The binder covers a mostly helical surface on DNA ligase from Candidatus Liberibacter solanacearum, where tyrosines and aliphatic side chains lie among charged and polar ones.

Target sequence: MPMYEYESTMREIDISSTELKRLLLLEAQFLPTRNKLMVFLKKAKLVEKLSSLEAYVELDYLTKICLHHQKWYYRLSDPQIEDWIYDQLENRAKNILDIHPQCDNPKHPMNLVGC

Starting binder, a 121-residue nanobody (VHH): QVQLQESGGGLVQPGGSLRLSCAASGFTIRDYTMSWVRQAPGEGREWVSSIIRILGTTYYADSVKGRFTIARDNVKNTLYLLMDSLKSDDTAVYYCARPKNSIRPHEYDYWGQGTQVTVSS

Predicted structure:
Amino acid sequence: MPMYEYESTMREIDISSTELKRLLLLEAQFLPTRNKLMVFLKKAKLVEKLSSLEAYVELDYLTKICLHHQKWYYRLSDPQIEDWIYDQLENRAKNILDIHPQCDNPKHPMNLVGC
Amino acid sequence: QVQLQESGGGLVQPGGSLRLSCAASGFTIRDYTMSWVRQAPGEGREWVSSIIRILGTTYYADSVKGRFTIARDNVKNTLYLLMDSLKSDDTAVYYCARPKNSIRPHEYDYWGQGTQVTVSS
């Protein structure tokens, strides 16, 4: 088996659905609402016009937003946004990685301590 | 042109292990959410696991958590299901599938042919 990342994601910790929901509601206070996501998607700068640092910052937050909504769907069966909104966010993250591949680098300046 | 071809099924005793493979062609596997879905005799289809496009986060049905591992090899363009601690309830045809959306696993654009897994003593 060649060396590649098996996604050994953080172990799905044994917490109750009630505890998970409480934690997701807390997390949501720091993330955009559905309506703000819609406004962002309509007004976002073209990915090819992003600077490297803009692309990195945006990818970091798109990742957090996508992971948040995945947990609502897969762990709680209670999606908070429509699948087509989620798909557009995920598509934009893919486009950033395609156009700014340096953002998929753990040694990127924004990944270093003190950013 | 999209094709999904499963392999690795077979007969195994309870407590045994199997690795299922799904060779993908016609698309880059990292760019799409991929799922394993199983169907036991006389039953409907049951979602087993998904690996989410790009980020590679993994999700599992409660019935298989802790026993099964979904993985992808982006170099070989292949999806895997590593099954440990198999039980008779895991007996089913296992399908590799590409869902239409990352957070809607019940609508699928493409399916493989399926591979039979049989767990019996």

All structures and binding outcomes here are computed predictions, not measurements. Numbering runs sequentially along each chain, without an antibody scheme. Mutations are always in the binder, and each mutant is compared with the current lead, initially the starting design.

What follows from L to D at position 55 together with Y to D at position 59? In CDR2, L55 touches target T63 and L67, while Y59 hydrogen-bonds to target Q70 and rests against Q70, Y74 and R75.

Prediction: Modelled affinity decreases sharply, and the mutant cannot be placed reliably on the target. Two short, charged side chains probably substitute badly for nonpolar packing, though their effects cannot be separated.

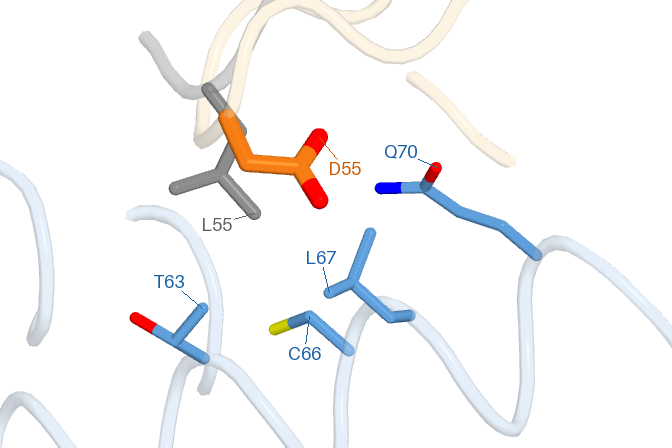
L to D at position 55, overlaid on the earlier pose, with the old side chain gray, the new orange, and target T63, C66, L67 and Q70 blue. Here and below, any dashes link polar atoms that lie close in one sampled model; the text counts only contacts that most of the models share.

CDR2 residue I54 leans on target K94. What does I to V at position 54 do?

Prediction: Predicted affinity is essentially unchanged, and the current lead stays. Valine still reaches target K94, suggesting that isoleucine's extra carbon adds little.

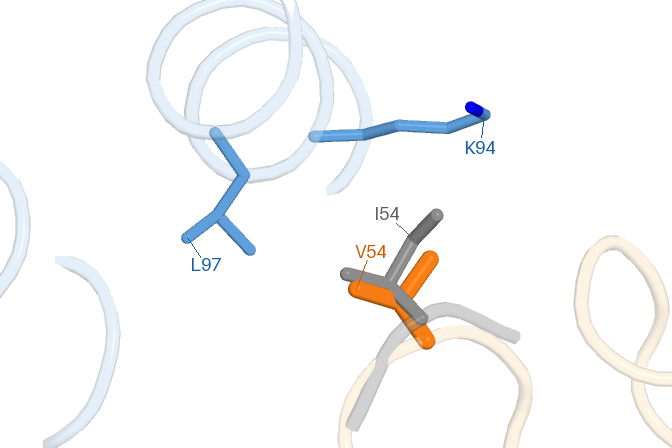
I to V at position 54, with target K94 and L97.

How does Y to F at position 59 fare, given tyrosine's hydrogen bond to target Q70 and its packing against Q70, Y74 and R75?

Prediction: This mutant is a poorer predicted binder. The ring keeps its neighbours and adds target K71, but the hydrogen bond disappears, as do some contacts of binder R30 and N101. The hydroxyl therefore appears useful.

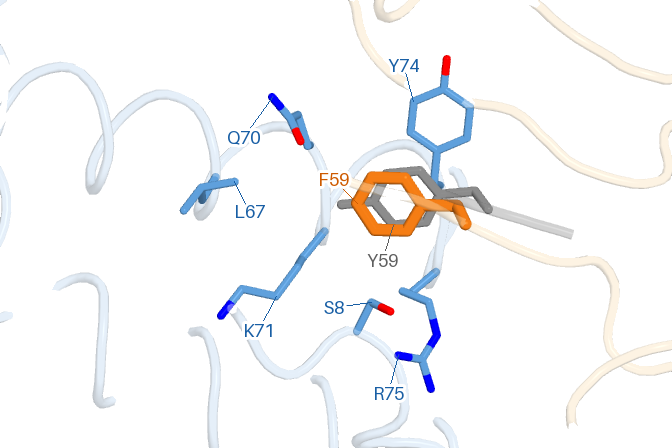
Y to F at position 59, with target Q70, K71, Y74 and R75.

What about L to G at position 55 plus T to V at position 57? L55 touches target T63 and L67; T57, also in CDR2, touches target L67 and hydrogen-bonds to Q70.

Prediction: Computed affinity stays about level, and neither mutation is kept. In a shifted pose, G55 only grazes target E7, while V57 retains target L67 without the hydrogen bond. New contacts, including binder I54 against target E90, may compensate.

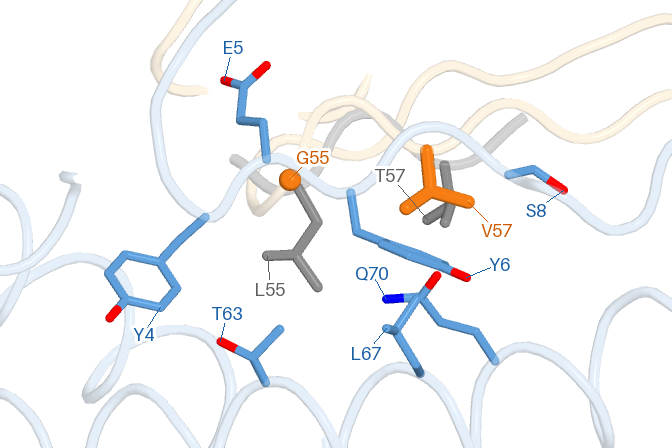
L to G at position 55 and T to V at position 57, with target T63, L67 and Q70.

In CDR3, S102 touches target Y86 and hydrogen-bonds to target E90, with a backbone hydrogen bond to Y74. What comes of S to N at position 102?

Prediction: Predicted affinity decreases. Asparagine merely brushes target Y74, D87 and E90, and binder N101 loses its hold on target D87. The larger amide may not fit where serine does.

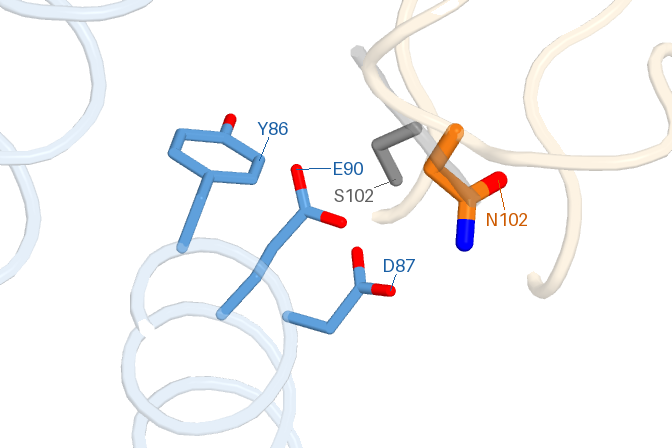
S to N at position 102, with target Y86, D87 and E90.

What if I to V at position 54 accompanies P to H at position 99? I54 contacts target K94, whereas P99 in CDR3 has no consistent partner.

Prediction: The mutant is a better predicted binder and becomes the current lead, carrying both mutations forward. V54 keeps target K94, and H99 scarcely reaches target Y74. The pose shifts, and binder R30, R53 and R72 form new salt bridges with target D98, D87 and E5, respectively, as some older contacts lapse. Since valine alone is neutral, histidine seems responsible, by itself or with valine. Its contacts do not explain the gain; removing proline may let the loop settle differently.

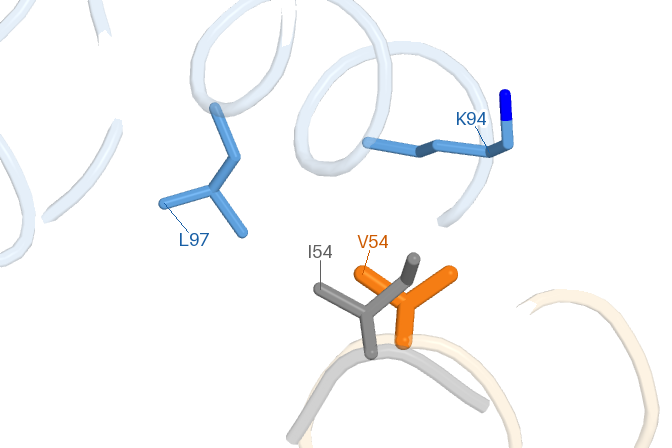
I to V at position 54, beside target K94 and L97.

What results from T to A at position 33 with T to V at position 57? T33 in CDR1 grazes target Y74, and T57 touches target L67 and hydrogen-bonds to Q70.

Prediction: By the model, this mutant is far less likely to bind, and no dependable pose emerges. V57 is tolerated in an earlier mutant, which casts suspicion on A33, but the backgrounds differ and neither mutation is isolated.

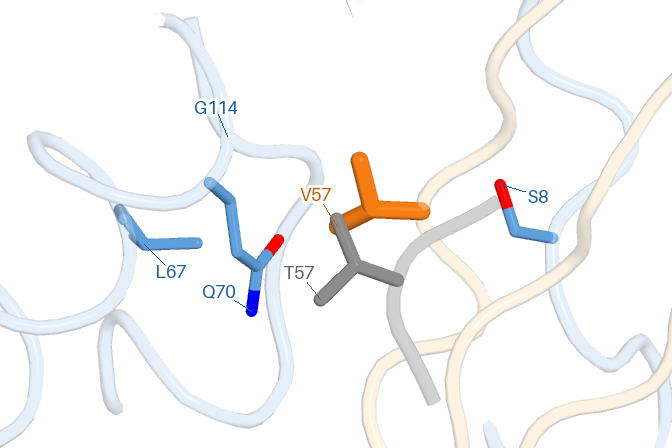
T to V at position 57, with target L67 and Q70.

CDR1 residue D31 lies against target K94. How does D to Y at position 31 compare?

Prediction: Modelled affinity decreases. Tyrosine keeps target K94 and hydrogen-bonds to D98, while binder R30 switches its salt bridge from target D98 to D104. Losing a negative charge beside the lysine may outweigh the new bond.

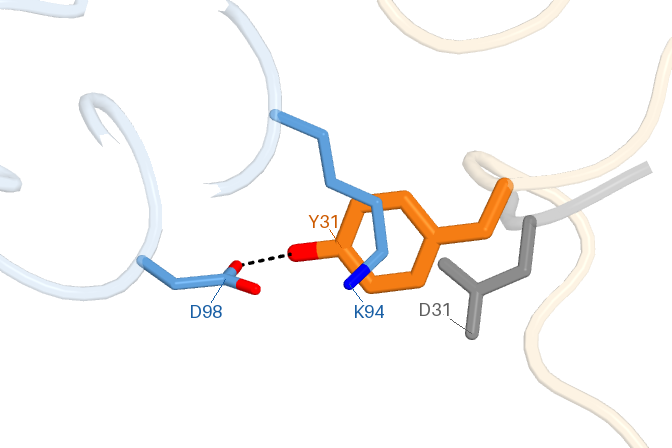
D to Y at position 31, with target K94 and D98.

N101 in CDR3 now only skims target D87. What is the effect of N to Y at position 101?

Prediction: Predicted affinity holds roughly steady, so asparagine stays. Tyrosine contacts and hydrogen-bonds to target N91, but this brings no evident benefit.

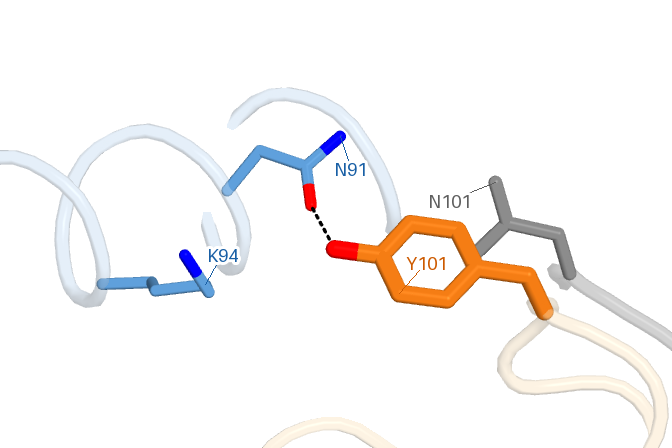
N to Y at position 101, with target N91 and K94.

In the current lead, L55 rests only on target T63. What happens with L to F at position 55?

Prediction: Predicted affinity increases, and this mutant becomes the current lead. As the pose shifts, the ring reaches target T63, C66, L67, E90 and A93. Binder D31 gains a salt bridge with target K94, and binder R53 exchanges its bridge to target D87 for a hydrogen bond to N91. Phenylalanine probably fills a partly nonpolar hollow more completely than leucine.

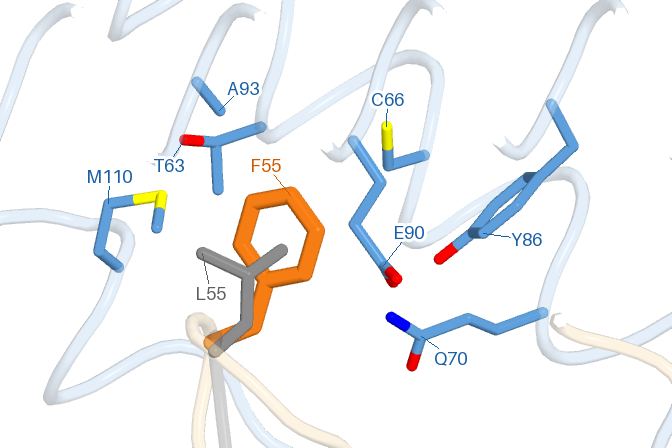
L to F at position 55, with target T63, C66, E90 and A93.

What does N to R at position 101 do, where asparagine makes only glancing contact with target D87?

Prediction: The result is a poorer predicted binder, despite new salt bridges to target D83 and D87. Binder I103 loses its backbone hydrogen bond to target D87, and binder P105 leaves target Y73. Since bulky tyrosine is tolerated here, disturbance of the neighbouring loop is a likelier cause than size alone.

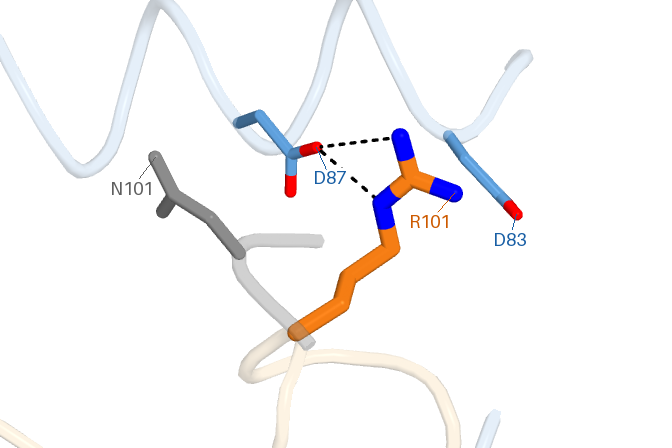
N to R at position 101, with target D83 and D87.

How do H to I at position 99 and I to W at position 103 fare together? H99 brushes target Y74; I103 in CDR3 nestles against target Y73, D83 and Y86, with a backbone hydrogen bond to D87.

Prediction: Computed affinity decreases greatly. I99 has no stable contact. W103 meets target H69, Q70, Y73 and Y86, and its backbone bond moves to target Y74. The large indole may reseat the loop unfavorably, but losing histidine could also matter.

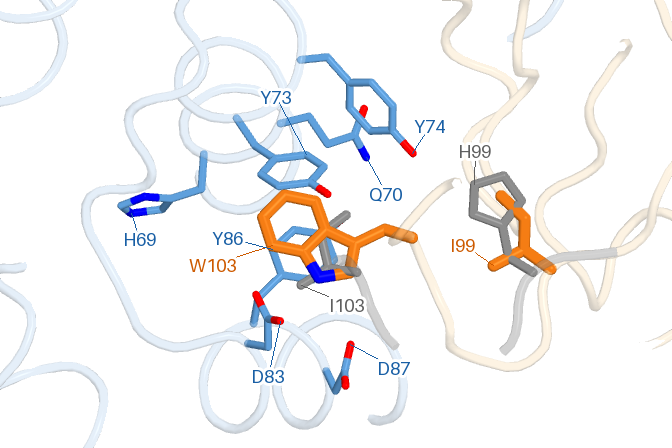
H to I at position 99 and I to W at position 103, with target H69, Y73, Y74 and Y86.

CDR2 residue R53 lies against target E90, forming a salt bridge, and hydrogen-bonds to target N91. What follows from R to N at position 53?

Prediction: The model finds this mutant less likely to bind. Asparagine touches and hydrogen-bonds to target E90 but misses N91, and binder D31 loses its bridge to target K94. Arginine's charge and reach both seem helpful.

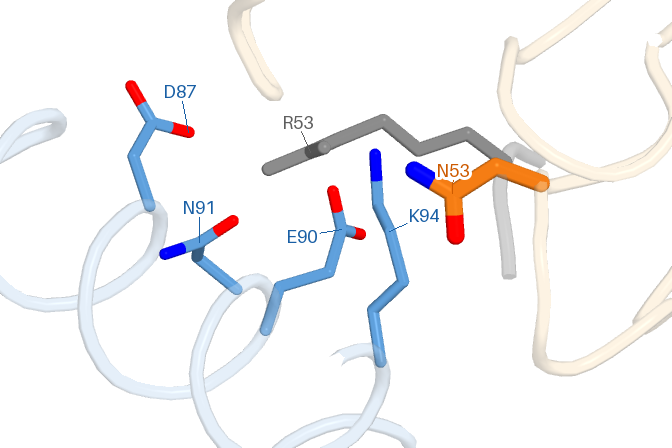
R to N at position 53, with target E90, N91 and K94.

F55 contacts target T63, C66, L67, E90 and A93. What about F to G at position 55?

Prediction: This is a far poorer predicted binder. The pose moves, glycine hardly touches target M110 and N111, and binder T57 loses its hydrogen bond to target Q70. Glycine is tolerated earlier in place of leucine, alongside V57, so the cost here probably reflects how much this lead relies on the ring.

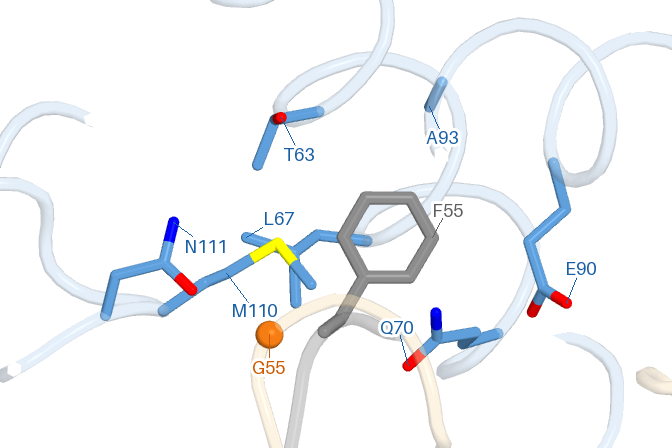
F to G at position 55, with target T63, L67, E90, A93, M110 and N111.

What comes of Y to R at position 59 with P to I at position 105? Y59 hydrogen-bonds to target Q70 and lies along Q70, Y74 and R75; P105 in CDR3 touches target Y73 and Y74.

Prediction: Predicted affinity decreases steeply. In an altered pose, R59 retains only target Y74, and I105 finds no lasting partner. Lost packing around the target tyrosines is a plausible cause, though neither mutation can be blamed alone.

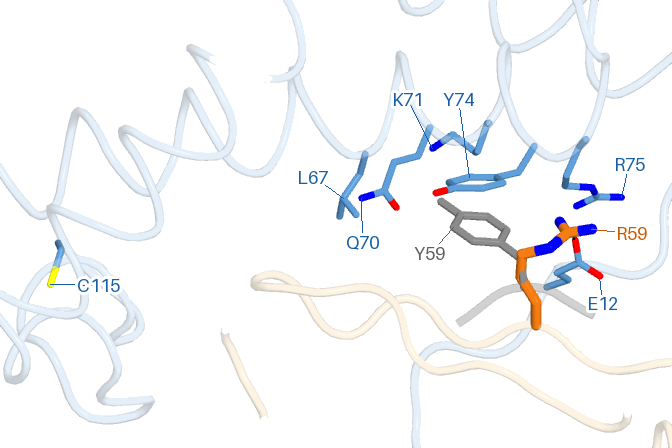
Y to R at position 59, with target Q70, K71, Y74 and R75.

T57 sits against target L67 and hydrogen-bonds to Q70. How does T to R at position 57 compare?

Prediction: The mutant is much less likely to bind, by the model. Arginine keeps target L67 and forms a salt bridge with E7, but loses the Q70 bond and approaches positively charged target R75. The pose shifts, and binder F55 leaves target L67. Bulk and repulsion may both contribute.

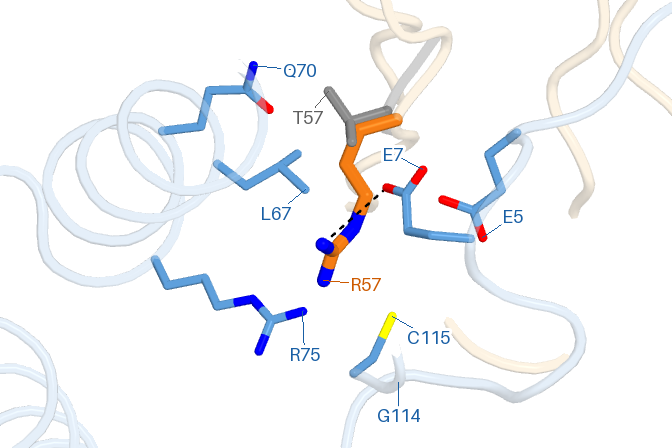
T to R at position 57, with target E7, L67, Q70 and R75.

What happens with T to L at position 57 plus T to L at position 58? T57 contacts target L67 and hydrogen-bonds to Q70, while its CDR2 neighbour T58 has no regular partner.

Prediction: Modelled affinity decreases by a wide margin. The pose changes, with L57 touching target E7, L67 and Q70 without a hydrogen bond, and L58 grazing target E7 and S8. Together with the arginine result, this suggests limited room at position 57, although L58 may share the blame.

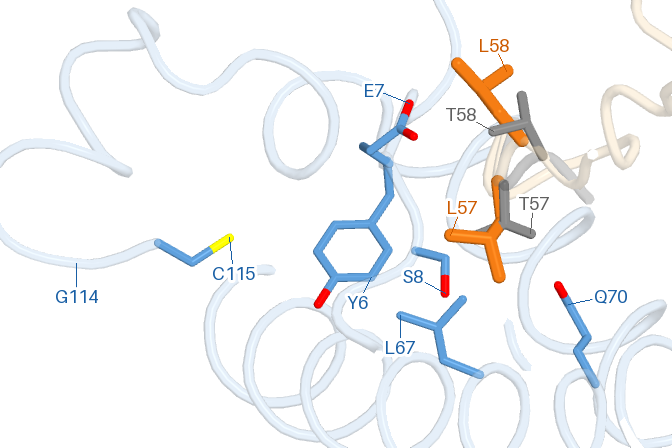
T to L at positions 57 and 58, with target E7, S8, L67 and Q70.

The best design overall carries I to V at position 54, L to F at position 55 and P to H at position 99. It is a far better predicted binder than the start, with a confidently modelled interface.

Final sequence: QVQLQESGGGLVQPGGSLRLSCAASGFTIRDYTMSWVRQAPGEGREWVSSIIRVFGTTYYADSVKGRFTIARDNVKNTLYLLMDSLKSDDTAVYYCARHKNSIRPHEYDYWGQGTQVTVSS

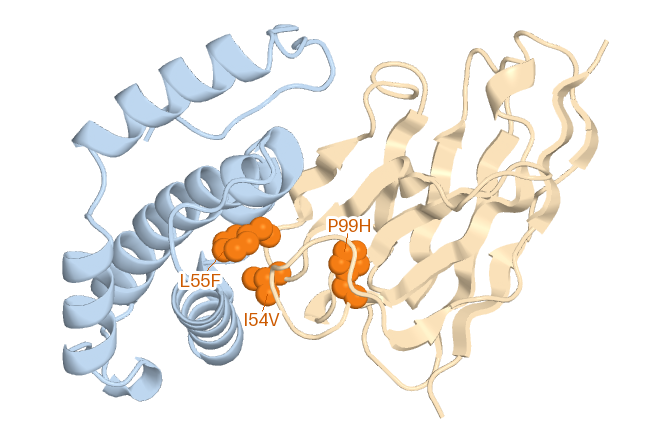
The final complex, with the target pale blue, the binder pale orange and the mutated side chains as orange spheres.

On this target, the predictions favor an interface carried by CDR2 and CDR3. In CDR2, they prefer phenylalanine at position 55 to fill the space around target T63, C66, L67 and A93, small T57 and aromatic Y59 to offer hydroxyls to target Q70, and long, positive R53 to meet target E90. Position 54 accepts valine or isoleucine, and acidic D31 in CDR1 complements target K94. Binder W47, S50 and I52 gather around target Y74, although their importance is untested.

In CDR3, the predictions favor histidine over proline at position 99 and serine over asparagine at 102. Nonpolar I103 and P105 against the target tyrosines also seem worth keeping, on the evidence of paired mutations only. The predictions discourage paired aspartates at 55 and 59, removal of the ring at 55, larger side chains at 57, and new polar contacts that displace existing ones, as with tyrosine at 31 or arginine at 101.